Side-chain substitutions in a nanobody designed against 40S ribosomal protein S12

The target was 40S ribosomal protein S12 from Sar: MAEDAPAAAPVATEEVAPAAAATTTEVGKEEVITHLDALKVVLRKSAAINGLRRGLHETAKVLDNGTARLCLLAADCDNPEYVKLIKALCGTKVALLEIESREVLGQWCGLTKFNEEGEVRKAVKTSVAAITDFGEDSKELAILLAHVKKASA

The starting nanobody, numbered sequentially and not by an antibody scheme, was: EVQLVESGGGVVQPGGSLRLSCAASGFTFSSYAMSWVRQAPGKGPEWVSSISSSGRIPLYADSVKGRFTISRDNSKNTLYLQMNSLRPEDTALYYCAKEGFGLLDYDYSSQGTLVTVSS

Every structure and outcome described here was computed, and none came from a measurement.

The first candidate carried the substitution L103->R in the nanobody's third binding loop. The leucine lay against target residues R69, L70, F134, L145 and V148, while its backbone formed hydrogen bonds with R69, K93 and K149. The candidate came out far behind the starting design in the prediction, and no reliable binding arrangement was found for it. A long, charged side chain was probably ill suited to this largely nonpolar patch bordered by positive charges. The starting design remained the template, the best design so far and the basis for the next candidate.

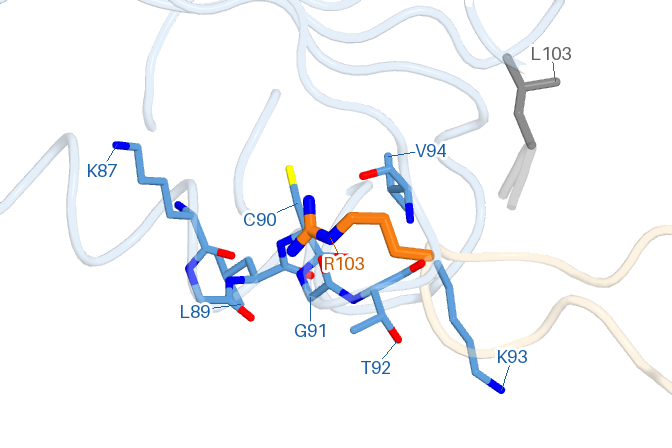
L103->R near target T92, K93 and V94, with the old side chain gray, the new one orange and target residues blue. Each close-up shows one of several predicted models, with close polar atoms joined by dashes; the description keeps to bonds found in a majority of the models.

The next substitution was I57->L, at an isoleucine that rested against D137 in a target loop. This candidate was far superior by the score and became the template. The leucine kept the contact with D137 and also reached L141 on a target helix, although the salt bridge from binder R56 to D137 was lost. Leucine branches farther from the backbone than isoleucine, which may have let it cover enough nonpolar surface to outweigh the missing charge pair.

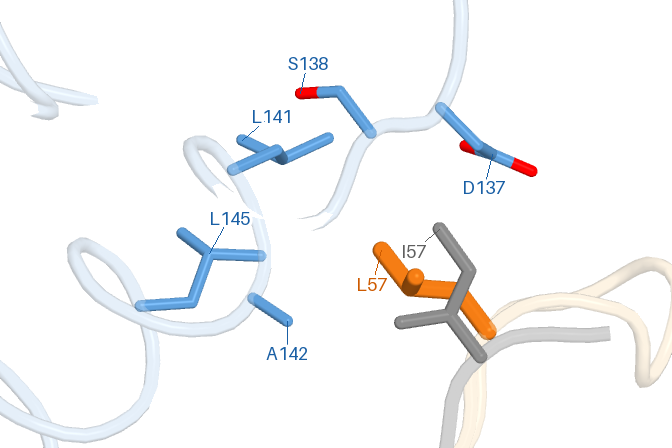
I57->L beside target D137, L141 and A142.

With L57 in place, L103->H replaced the leucine nestled among target R69, L70, F134, L145 and V148. The prediction put this candidate far behind the template and could not place it on the target with confidence. Histidine's flat, polar ring was probably a poor match for a surface that had accommodated a branched hydrocarbon.

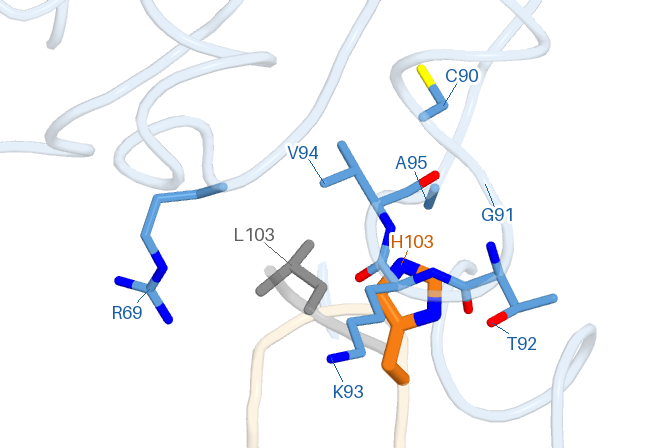
L103->H with target R69, K93 and A95.

The substitution L59->I altered a leucine that touched A142, L145 and K149 along the target helix. It came out ahead in the prediction and was carried forward with L57. The isoleucine still met A142 and L145 but no longer K149, so the contacts did not explain the gain. Its more restricted side chain may simply have fitted the helix surface better.

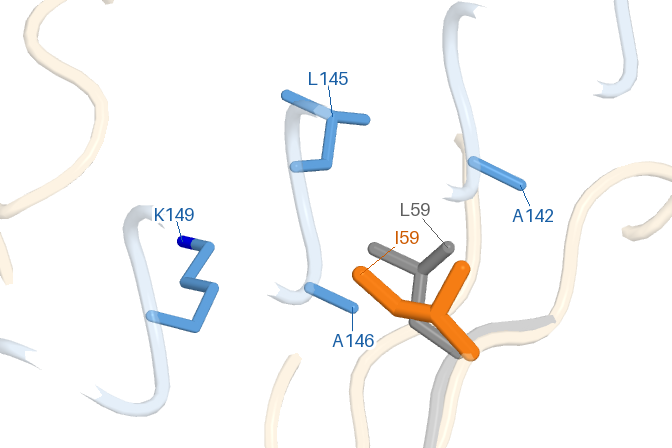
L59->I beside target A142, L145, A146 and K149.

In the following candidate, L104->D changed a residue that leaned on target K93, A95 and S152 and shared a backbone hydrogen bond with K93. By the score, the result was far inferior to the template. No dependable complex emerged. Despite the nearby lysine, a short carboxylate probably could not replace the leucine's nonpolar packing, and it would be costly to remove from water.

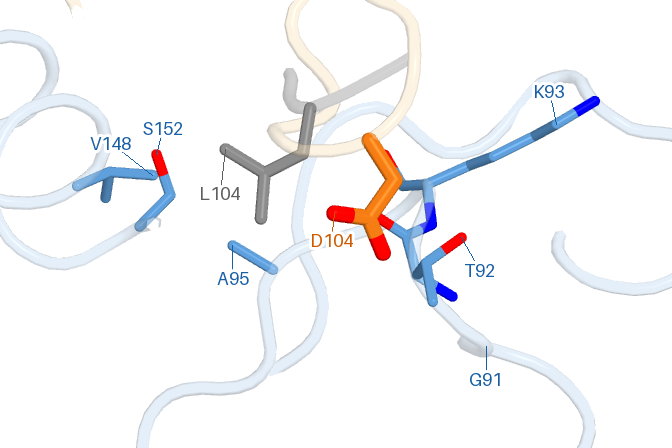
L104->D with target K93, A95 and S152.

The same leucine, with its contacts to target K93, A95 and S152, then underwent L104->M. This candidate came out behind in the prediction. Methionine preserved those contacts and the backbone hydrogen bond, and binder I59 additionally touched target A146, so no lost contact accounted for the decline. One possible cause was the greater cost of holding a flexible, unbranched chain in place.

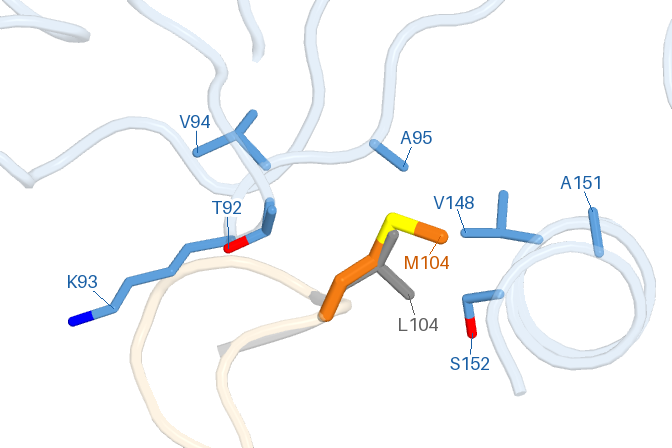
L104->M with target K93, A95, V148 and S152.

Another candidate combined S54->Y with L104->D. The serine had no consistent partner on the target, whereas the leucine lay against target K93, A95 and S152. The pair proved far inferior by the score, and its position on the target was uncertain. Because L104->D had done much the same alone, the aspartate was a sufficient explanation, and little could be learned about the tyrosine.

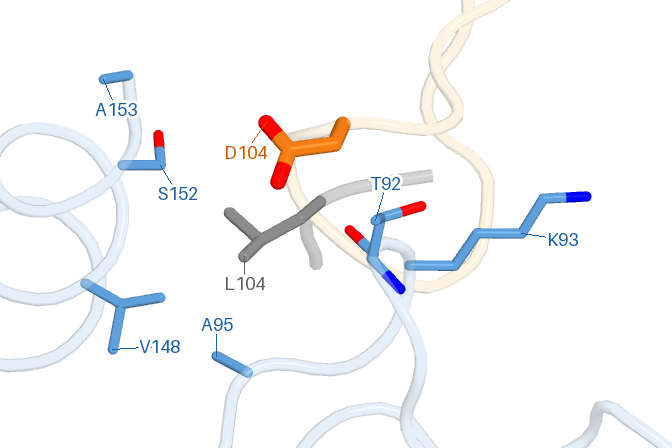
L104->D near target T92, K93, A95 and S152.

Next, I59->L restored the earlier leucine at a position facing target A142 and L145, while D105->S replaced an aspartate that engaged target K93 through packing, a backbone hydrogen bond and a salt bridge. Together they fell far behind the template in the prediction. The leucine touched the same helix residues, and the serine kept all but the salt bridge. Undoing the favorable substitution at position 59 probably contributed, and the lost charge pair may have added to the cost, although D105->S was never tested alone.

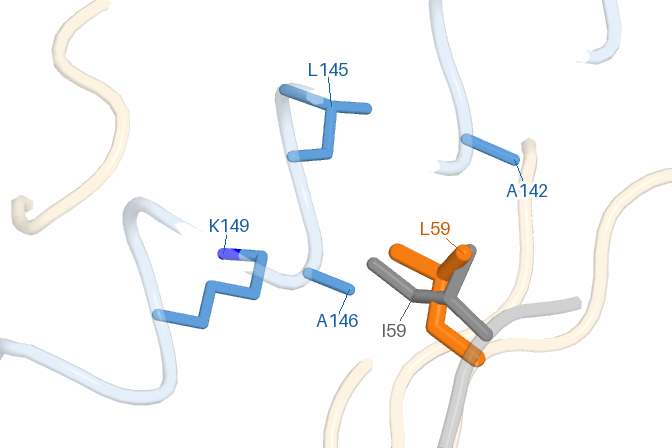
I59->L beside target A142, L145, A146 and K149.

D105->S was then paired with F101->G. The aspartate held its salt bridge to target K93, and the phenylalanine lay on target T67 and R69, with a hydrogen bond from its backbone to R69. This candidate was about level with the template by the score and was not adopted. The ring's packing and the K93 salt bridge disappeared, both backbone hydrogen bonds survived, and binder E99 gained a salt bridge with target R69. Neither original side chain appeared indispensable, though the new charge pair may have offset a loss.

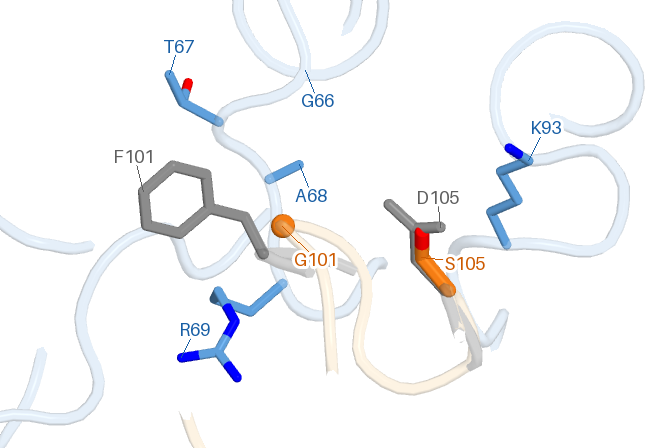
F101->G and D105->S with target T67, R69 and K93.

The substitutions S50->E and G100->E introduced glutamates where the serine had only grazed target K149 and the glycine had only grazed target R69. In the prediction, the candidate finished far behind. E50 did form a salt bridge with K149, while E100 remained at the fringe of R69. The contacts left the loss unexplained, but added negative charge near binder E99 or the loss of glycine's flexibility could have contributed.

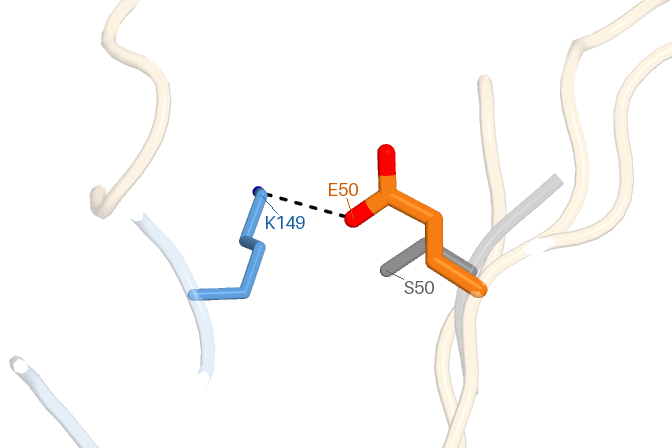
S50->E beside target K149.

With L103->W, a large aromatic residue took the place of the leucine that contacted target R69, L70, F134, L145 and V148. The candidate was far inferior by the score and yielded no trustworthy model of the complex. Tryptophan is largely nonpolar, which suggested that this site depended on size and shape as well as hydrophobic character.

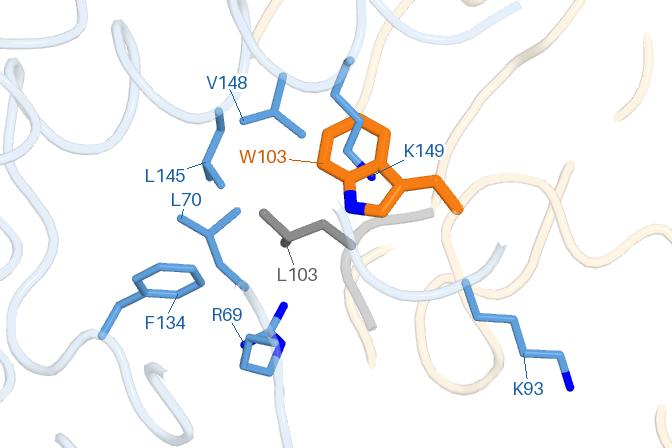
L103->W among target L70, F134, L145 and V148.

S50->T and S54->G were made together, the first at a serine in marginal contact with target K149 and the second at one with no lasting target contact. This combination came out behind the template in the prediction. The threonine packed against K149, the glycine still had no steady partner, and binder E99 formed a salt bridge with target R69. These added contacts did not account for the decline, which could not be assigned to either substitution.

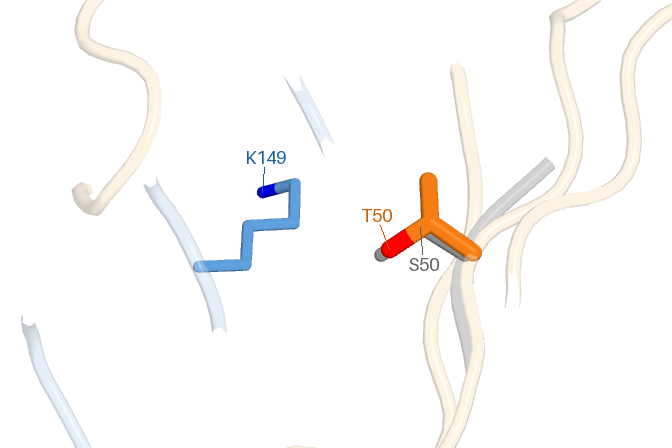
S50->T beside target K149.

A further candidate joined S54->K, at the same unengaged serine, to L103->F, at the leucine seated on the target patch around L70, F134 and L145. It was far inferior by the score, with no binding geometry that could be trusted. The lysine's effect was not isolated, but a poor fit of the rigid phenyl ring would agree with the results for histidine and tryptophan.

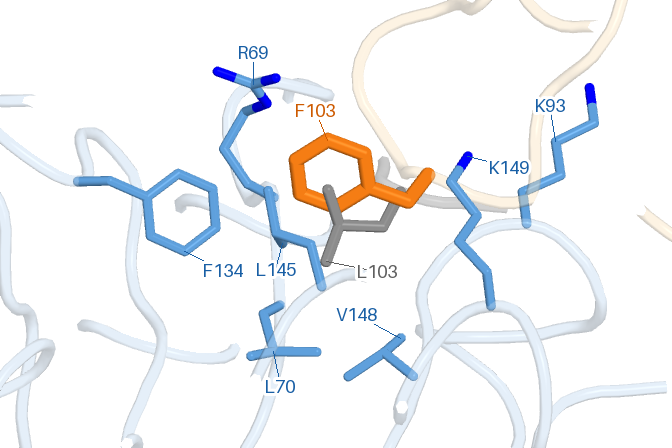
L103->F among target R69, L70, F134 and L145.

The pair G100->L and L103->G added a leucine where glycine had brushed target R69 and removed the one lying against R69, L70, F134, L145 and V148. The prediction left this candidate far behind, and its placement was unresolved. Glycine at position 103 presumably left the nonpolar patch unfilled, and moving a glycine within the loop may also have changed the loop's shape.

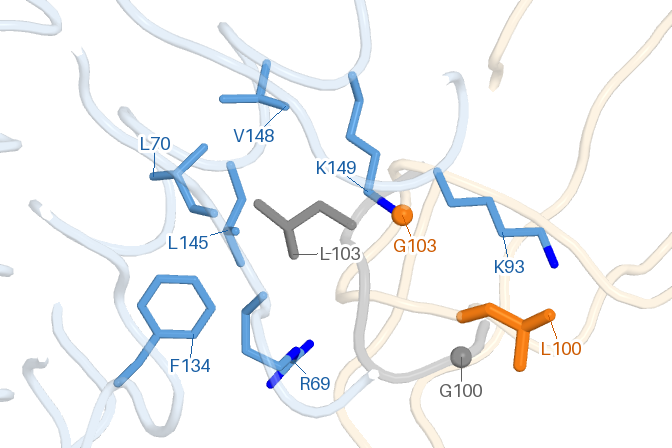
G100->L and L103->G with target R69, L70, F134 and V148.

In the next candidate, S52->R accompanied L104->F. The serine had no regular partner on the target, while the leucine rested on target K93, A95 and S152 and shared a backbone hydrogen bond with K93. By the score, this combination was far inferior to the template, and the nanobody could not be positioned reliably. A poor fit of the ring would be in keeping with the preference for leucine over aspartate and methionine at position 104, but the arginine may also have contributed.

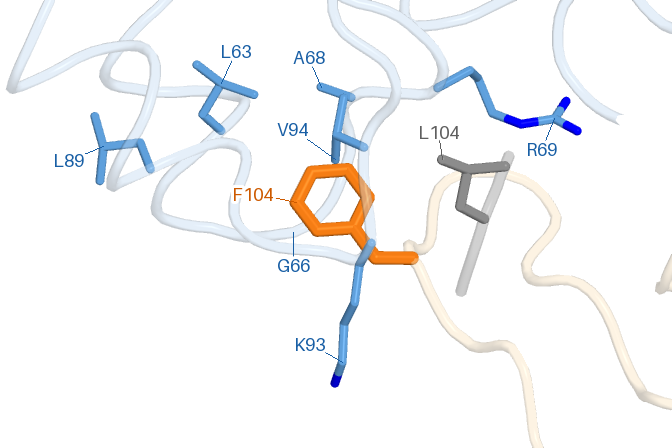
L104->F near target A68, R69, K93 and V94.

L103->N exchanged the leucine touching target R69, L70, F134, L145 and V148 for an amide of similar size. This candidate came out far behind the template in the prediction and gave no convincing complex. Roughly matching the size was apparently not enough, probably because the amide would give up hydrogen bonds to water and find few replacements among nonpolar neighbors.

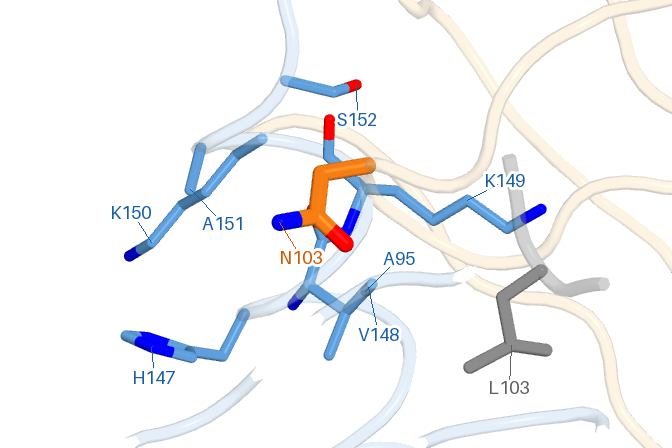
L103->N near target V148, K149 and S152.

A33->P was combined with F101->A. The alanine, in the first binding loop, made no regular contact with the target, while the phenylalanine rested on target T67 and R69. The candidate was superior by the score and became the template. P33 lightly touched R69, and A101 retained the T67 contact and the backbone hydrogen bond to R69 without packing against that arginine. Binder I59 also reached target A146. Proline may have stiffened its loop, or the smaller residue at 101 may have eased the approach, but neither could be credited alone.

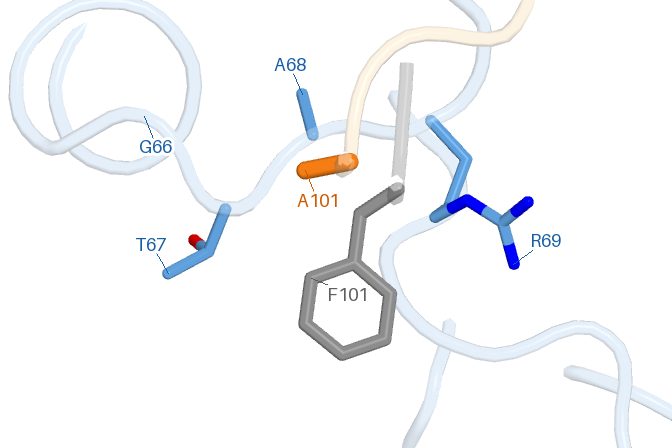
F101->A beside target G66, T67, A68 and R69.

This last template, carrying A33->P, I57->L, L59->I and F101->A, ranked highest in the series. It stood far ahead of the starting design in the prediction, and its interface was modelled with confidence. Its sequence was: EVQLVESGGGVVQPGGSLRLSCAASGFTFSSYPMSWVRQAPGKGPEWVSSISSSGRLPIYADSVKGRFTISRDNSKNTLYLQMNSLRPEDTALYYCAKEGAGLLDYDYSSQGTLVTVSS

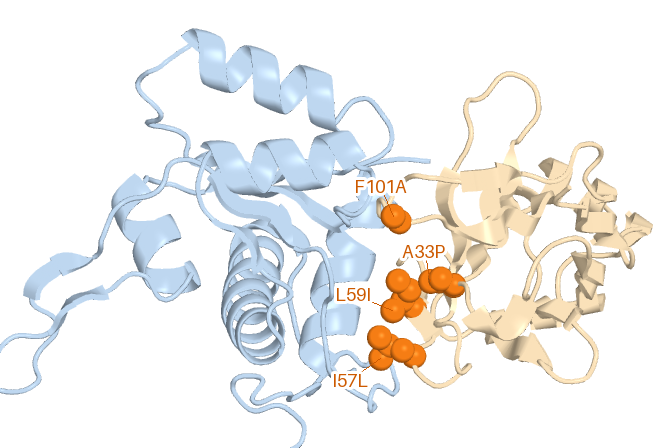
The whole final complex, with the target pale blue, the binder pale orange and the side chains that differ from the start as orange spheres.

For this target, the predictions favored aliphatic side chains of closely matched shape. Binder L103 occupied the patch formed by target R69, L70, F134, L145 and V148, and every candidate that replaced it fell far behind. Leucine was also preferred at binder position 104, against target K93, A95 and S152, where even methionine was inferior. Along the target surface from D137 to K149, the favored binder pairing was leucine at 57 and isoleucine at 59, so the position of a single branch mattered.

Around these residues, the backbone of binder positions 101 to 105 formed modelled hydrogen bonds with target A68, R69, K93 and K149, and a small side chain sufficed at 101 when accompanied by P33. Binder D62, E99 and D105 paired with target K150, K149 and K93, respectively, while binder W47 lay along the helix and Y106 hydrogen-bonded to target K149, although none of these contributions was isolated. The predictions argued against charged, polar or aromatic residues or glycine at 103, against aspartate at 104, and against adding glutamates at 50 and 100 together. They favored preserving the nonpolar fit and the backbone hydrogen bonds, and an extra salt bridge was no assurance of stronger predicted binding.